Tuning a minibinder against an ApaG domain-containing protein

A tryptophan, set on a strand near an arginine and a tyrosine, marks this site on the ApaG domain-containing protein of Auxenochlorella protothecoides. Its ring offers a partner both a broad nonpolar face and a hydrogen-bond donor.

Target sequence: MFDRDAEPNDLDRAIQGIRVLSDQIHLARGSSSATTRGVQVEVTADFVGHEDDIQTLQIIEEGEEEEEEEEAGGSKLFYTYRVRVANVGTETVQLLGRHWIIQDSRGVTVTEVPRGTRGVIGCTPIIKPGTCFQYYSGTDLDEAPGSMHGSFQMAVLDDRSQPLESFDAEVAPFHFWPPSTPA

Starting minibinder, 71 residues: RRYIRVFIMPDDDFPSDDGDIYYLLFIRLYDDDDDDDDDDGSDPEYIVLPGVSEKDLKKIIKLLKEALKKL

Predicted starting complex, target first:
């Protein structure tokens, strides 16, 4: 007769703790980090939704057109990825281009952004020692899991901002996991 | 022959202290017959705008319409 007074706070907190830990494991599995010549590239990917559950607006020349409801082909999976490019070295660098390789679960390349494709999100940032540049981007996949890796084409700049040499900063593989995938 | 798709979803992870609704936008430009590169050269990447207020959403759509006219 006394067990109705309160739910055990210890049980509720344990469930929330398991949920937080599961979320951290999920995020870690979708993340990567690599450092090349003092340029540290960290990426974290996250699932955002199925295409069928997302509102789509199509804009064509001469104004807005109605929502495009088109292709069979199944519902695509949408992911964000946050890219953080930190200069932990002593040289000033400029991010000039990108190379992306997106692969399905069998390791087959399904999409490639050619090496040297200019910039990121329309920018070619200069990143001085001790600073970073970060941005969000996203992609879609026909099926999960998938992965993505590549590189940034970097220039090393002298003290007058003139290019001295170039190198590729590695982007280590990060993963697009299915929603609700157990850890 | 160029067009823009905007995928609009609630930004549930965006912290808000004003009770307003915020959106996460995925934006991509499509070009189905421009011969600048090739037909499979579509960029698989989206421009992602998190934390977009409803007011800014309307402004962004207007800016995208204007930008498309200049292409």
């Amino acid at each position: 007769m006394f067990d109705r007074d309160a739910e055990p706070n210890d049980l509720d907190r344990a469930i929330q703790g398991i949920r937080v830990l599961s979320d951290q494991i999920h995020l870690a599995r979708g993340s990567s980090s690599a450092t090349t010549r003092g340029v540290q590239v960290e990426v974290t990917a996250d699932f955002v939704g199925h295409e069928d559950d997302i509102q789509t607006l199509q804009i064509i020349e001469e104004g807005e057109e109605e929502e495009e409801e088109e292709e069979a082909g199944g519902s695509k999976l949408f992911y964000t990825y946050r890219v953080r490019v930190a200069n932990v070295g002593t040289e000033t660098v400029q991010l000039l281009g990108r190379h992306w390789i997106i692969q399905d679960s069998r390791g087959v390349t399904v999409t490639e952004v050619p090496r040297g494709t200019r910039g990121v999100i329309g920018c070619t940032p200069i990143i001085k020692p001790g600073t970073c540049f970060q941005y969000y981007s996203g992609t879609d996949l026909d099926e999960a899991p998938g992965s993505m890796h590549g590189s940034f084409q970097m220039a090393v700049l002298d003290d007058r901002s003139q290019p001295l040499e170039s190198f590729d900063a590695e982007v280590a593989p990060f993963h697009f996991w299915p929603p609700s995938t157990p850890a | 022959r160029r067009y823009i798709r905007v995928f609009i979803m609630p930004d549930d992870d965006f912290p808000s202290d004003d009770g307003d609704i915020y959106y996460l936008l995925f934006i991509r430009l499509y070009d189905d017959d421009d011969d600048d590169d090739d037909d499979d050269g579509s960029d698989p990447e989206y421009i992602v705008l998190p934390g977009v207020s409803e007011k800014d959403l309307k402004k962004i759509i207007k800016l995208l319409k204007e930008a498309l006219k200049k292409l």

All structures and outcomes here were computed, and none was measured. Initially, the binder's first strand paired with target Q55 to I59, its second lay against target V48 and F78, and its third ran along target Y136 to D140. A binder loop reached the tryptophan, W100, and the helix covered target L57 and I59. Each variant was built on the running best, at first the starting design, and only improvements were carried forward.

L24K put lysine in the binder's second strand, where leucine had rested against target V48. The binder with L24K was predicted to underperform the running best. The lysine found no lasting contact, suggesting that a charge suited this nonpolar spot poorly.

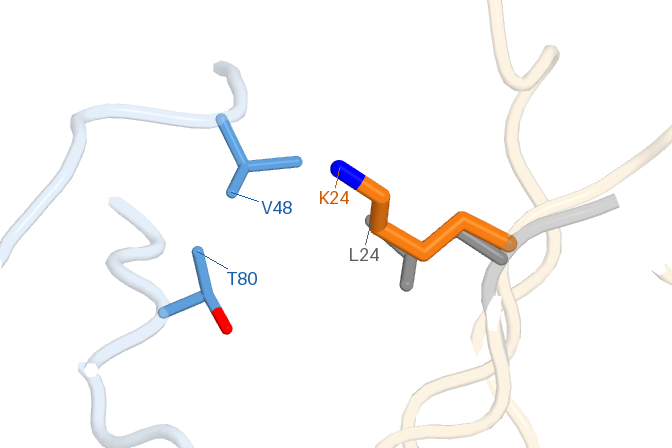
L24K near target V48 and T80, with the old side chain gray, the new one orange and target residues blue. Here and below, any dashes link polar atoms that lie close in one sampled model; the text counts only contacts that most of the models share.

E45Q neutralized a loop glutamate that had hydrogen-bonded to target Y81 and W100, lain against R98 and W100, and formed a salt bridge with R98. With this variant, binding was expected to decrease. Glutamine hydrogen-bonded to target Y81 and R98 but lost the salt bridge and the hold on W100, so the negative charge probably mattered.

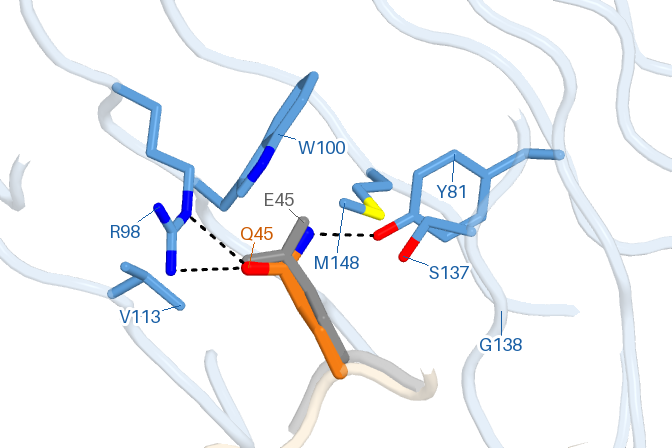
E45Q among target Y81, R98 and W100.

In R1K/R2K/F26M/R28L, binder R1 had made a backbone hydrogen bond with target E61, the other arginines had only grazed the target, and F26 had covered target V48, F78, Y79, T80 and G138. Against the running best, the variant lost on predicted affinity. Methionine reached only target F78 and G138, binder L28 made no stable contact, and the E61 bond shifted to binder K2. No single substitution could be blamed.

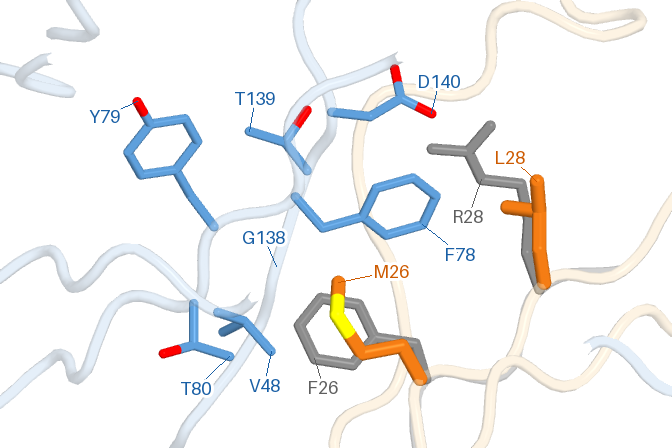
F26M and R28L near target V48, F78, G138 and D140.

R2K alone replaced a first-strand arginine that had skimmed target I60 and E61. The variant was predicted to bind about as well as the running best. Lysine kept the charge and merely brushed E61, consistent with a peripheral position.

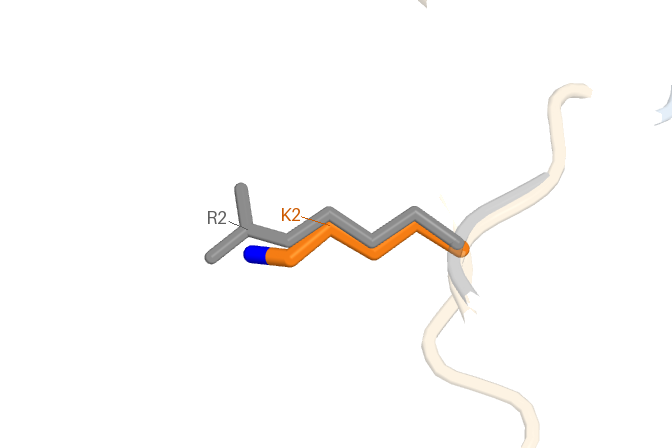
R2K, with no target residue near enough to draw.

R5Y replaced a first-strand arginine that had leaned on target T56 and Q58 and hydrogen-bonded to the latter. It was computed to be unfavorable for binding. Tyrosine kept the Q58 contacts but lost T56, perhaps because a rigid ring followed the surface less well than flexible arginine.

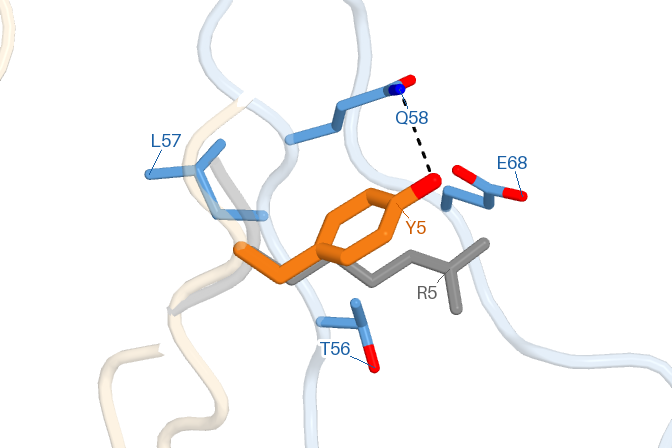
R5Y beside target T56, Q58 and E68.

E45D shortened the loop glutamate that engaged target Y81, R98 and W100. Per the model, it probably did not alter affinity. Aspartate kept the R98 salt bridge and W100 hydrogen bond, though nearby binder D43 lost its own bridge. Set beside E45Q, this suggested that charge mattered more than length.

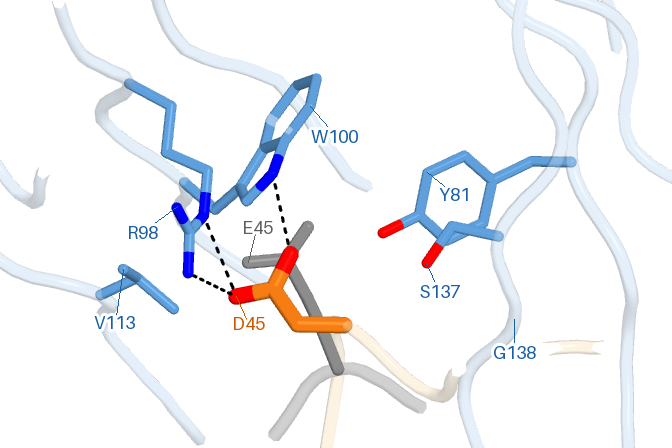
E45D among target Y81, R98, W100 and G138.

V6I/L24R/F26L/V48P spanned all three strands. Binder V6 had paired with the backbone of target L57, L24 and F26 had shared target V48, and the binder's own V48 had touched target S137. This binder was predicted to fall far short of the running best. It could not be placed reliably, leaving its contacts unknown. Proline, lacking a backbone NH, may have disturbed the third strand, or arginine may have fitted the nonpolar patch badly.

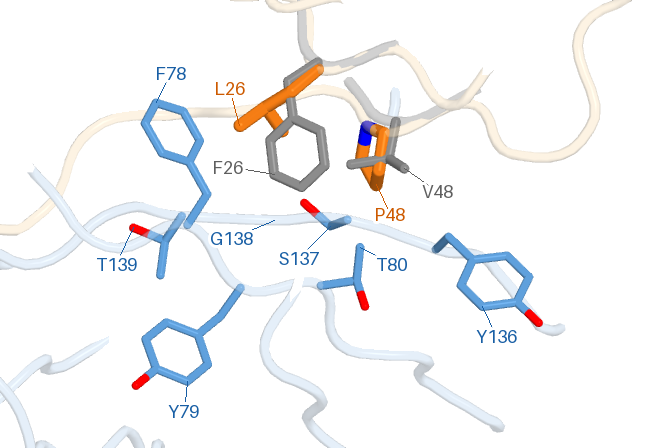
F26L and V48P, overlaid on the earlier design's pose, near target F78, T80 and S137.

R1I/I4Y/R5D/V6F rewrote the binder's N-terminal stretch, where these residues had hydrogen-bonded to target E61, I59, Q58 and L57, respectively. Binding was expected to drop sharply, and no dependable arrangement emerged. Bulky rings might have upset the strand pairing, and aspartate might have been repelled by nearby target glutamates.

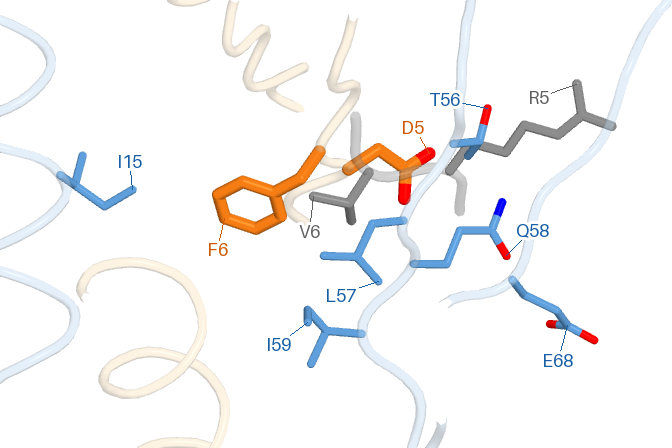
V6F and R5D with target L57, Q58, I59 and E68.

D43W replaced a loop aspartate that had formed a salt bridge with target R98. The variant tied with the running best on predicted affinity. Tryptophan settled against target V113, P114 and T117, while binder E45 lost its bond to target Y81. New packing possibly offset the lost polar contacts.

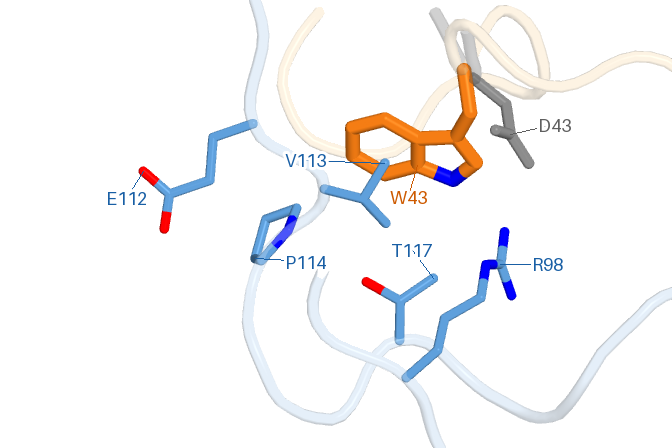
D43W near target R98, V113, P114 and T117.

P50K replaced a third-strand proline lying against target Y136. The variant was predicted to bind more avidly and became the running best. Lysine still lay against Y136, and binder K65 gained a salt bridge with target E66. Lysine may have suited the strand better while its long chain preserved the aromatic contact.

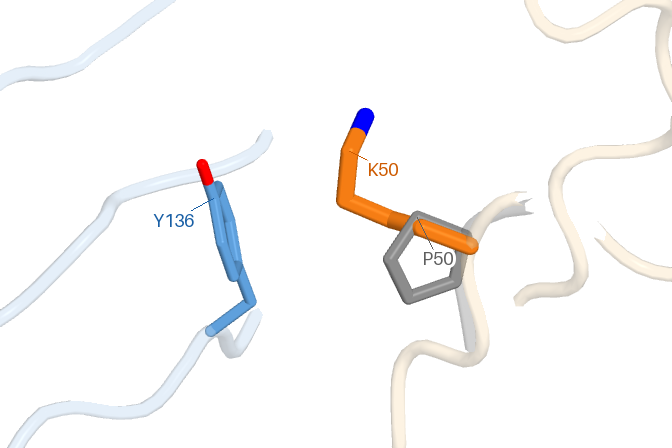
P50K beside target Y136.

R1G/R2L/F7H/F26L changed two arginines at the fringe of the interface, the phenylalanine lying on target I54, T56 and F78, and the broadly packed binder F26. The set was favorable for modelled binding and was carried forward. Histidine kept the packing of F7 and added a hydrogen bond to target T56, whereas L26 touched only target F78 and the first two residues made no lasting contact. The added bond plausibly helped, though its effect was not isolated.

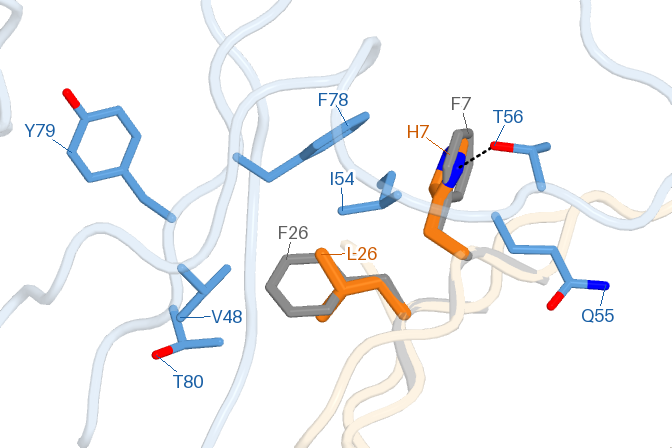
F7H and F26L near target V48, I54, T56 and F78.

D43Y put tyrosine in place of the loop aspartate paired with target R98. Per the model, affinity probably stayed unchanged. The ring rested on target T117, and binder E45 again lost its bond to target Y81, apparently another even trade.

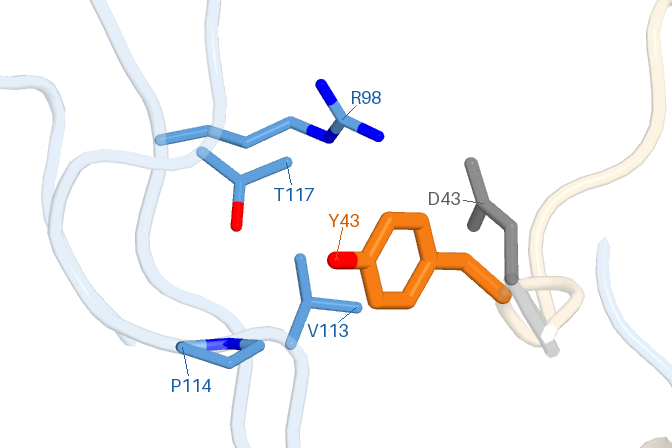
D43Y near target R98, V113 and T117.

In V6T/E45D/Y46L/K65Y, binder V6 had paired with target L57, E45 had bridged to target R98, and the helix's K65 had touched target I59 and G63. Binder Y46 had spread over target F78, G138, T139 and D140, hydrogen-bonding to D140. This binder was predicted to underperform the running best by a wide margin, with no trustworthy placement. Since E45D had been tolerated earlier, the other substitutions or their combination were likelier causes.

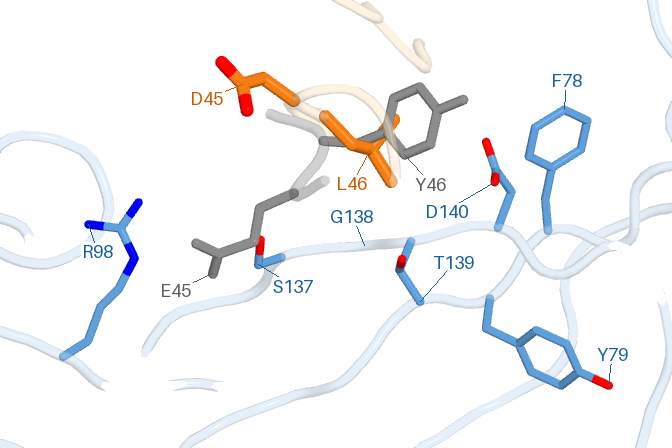
Y46L and E45D, overlaid on the earlier design's pose, near target F78, R98 and D140.

L24F/L26I/E45L/Y46H altered the leucines touching target V48 and F78, the glutamate at target R98 and W100, and the tyrosine at target D140. Binding was expected to decrease greatly, and the binder's position became uncertain. Losing the charge at position 45 probably contributed, as E45Q suggested, but the substitutions could not be separated.

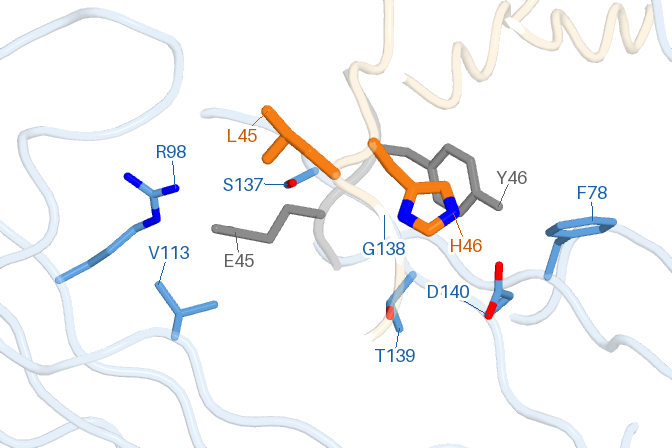
Y46H and E45L, overlaid on the earlier design's pose, near target F78, R98 and D140.

S42I replaced a loop serine that had no persistent contact with the target. The variant won on predicted affinity and became the running best. Isoleucine made no lasting contact either. Elsewhere, binder E45 gained a hydrogen bond to target S137, binder P44 lost one to target T139, and binder D13 approached the like-charged target D46. These mixed shifts did not clearly explain the gain.

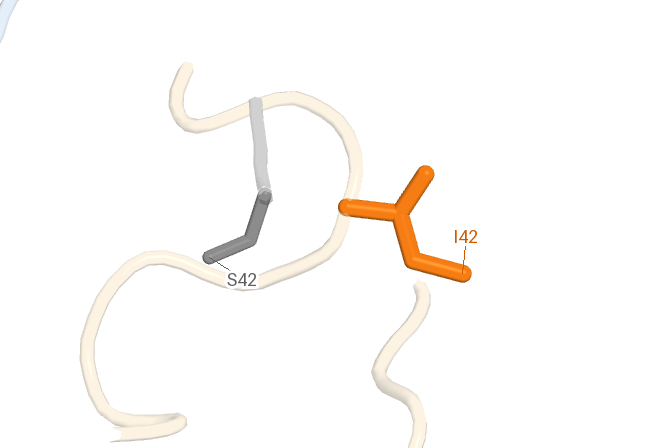
S42I, with no target residue near enough to draw.

Y46I replaced the third-strand tyrosine that stretched between target F78 and D140. The variant was predicted to bind less avidly than the running best. Isoleucine kept the backbone bonds to target S137 and G138 but reached neither F78 nor D140, suggesting that the ring and its hydroxyl supplied something strand pairing could not.

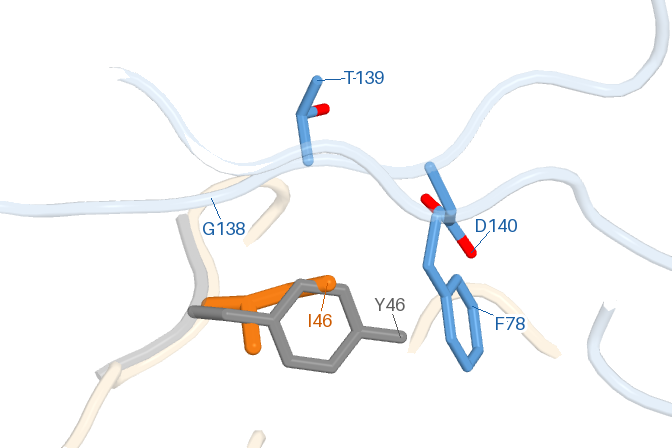
Y46I among target F78, G138, T139 and D140.

G1R/D13N/L26F/D40G changed the binder's free terminal glycine, the loop aspartate near target D46, the leucine on target F78, and a loop aspartate grazing target V110 and T111. The set was computed to be unfavorable for binding. Asparagine hydrogen-bonded to D46 and phenylalanine regained its broad packing, while positions 1 and 40 made little or no contact and binder V48 left target T80. The contacts did not readily explain the loss.

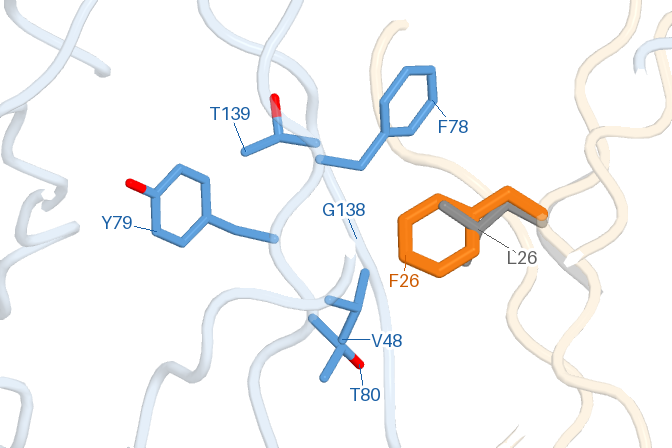
L26F near target V48, F78, T80 and G138.

The overall best combined P50K, R1G/R2L/F7H/F26L and S42I. It was predicted to bind far better than the starting design, with a confidently modelled interface.

Final sequence: GLYIRVHIMPDDDFPSDDGDIYYLLLIRLYDDDDDDDDDDGIDPEYIVLKGVSEKDLKKIIKLLKEALKKL

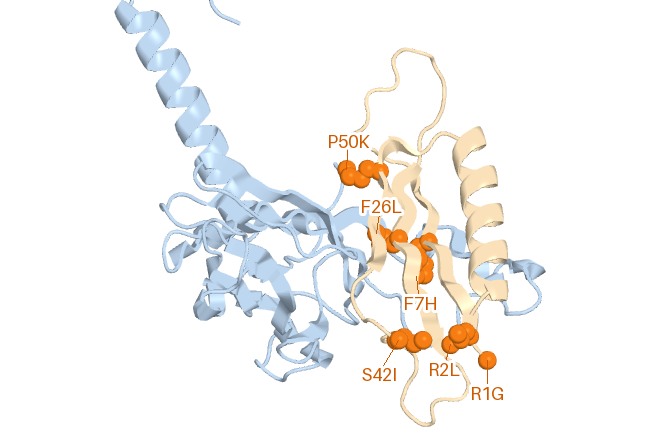
The final complex, with the target pale blue, the binder pale orange and side chains that differ from the start as orange spheres.

The predictions favored a binder that paired backbones with the target at two places: binder I4, V6 and I8 along target Q55 to I59, and binder Y46 at target G138. They preferred tyrosine to isoleucine at binder position 46, and an acid of either length at 45, facing target R98 and W100. Leucine at 24 and arginine at 5 outperformed their replacements, while the helix's I61, L64 and L68, never varied, covered target I59 with nonpolar side chains.

Lysine at binder position 50 and isoleucine at 42 each improved predicted binding, whereas histidine at 7 and leucine at 26 were supported only as part of a group. Position 2 accepted lysine, and position 43 accepted aromatic rings. The predictions disfavored neutralizing position 45, placing a positive charge at 24, and changing several interface residues at once when these included the strand-pairing positions.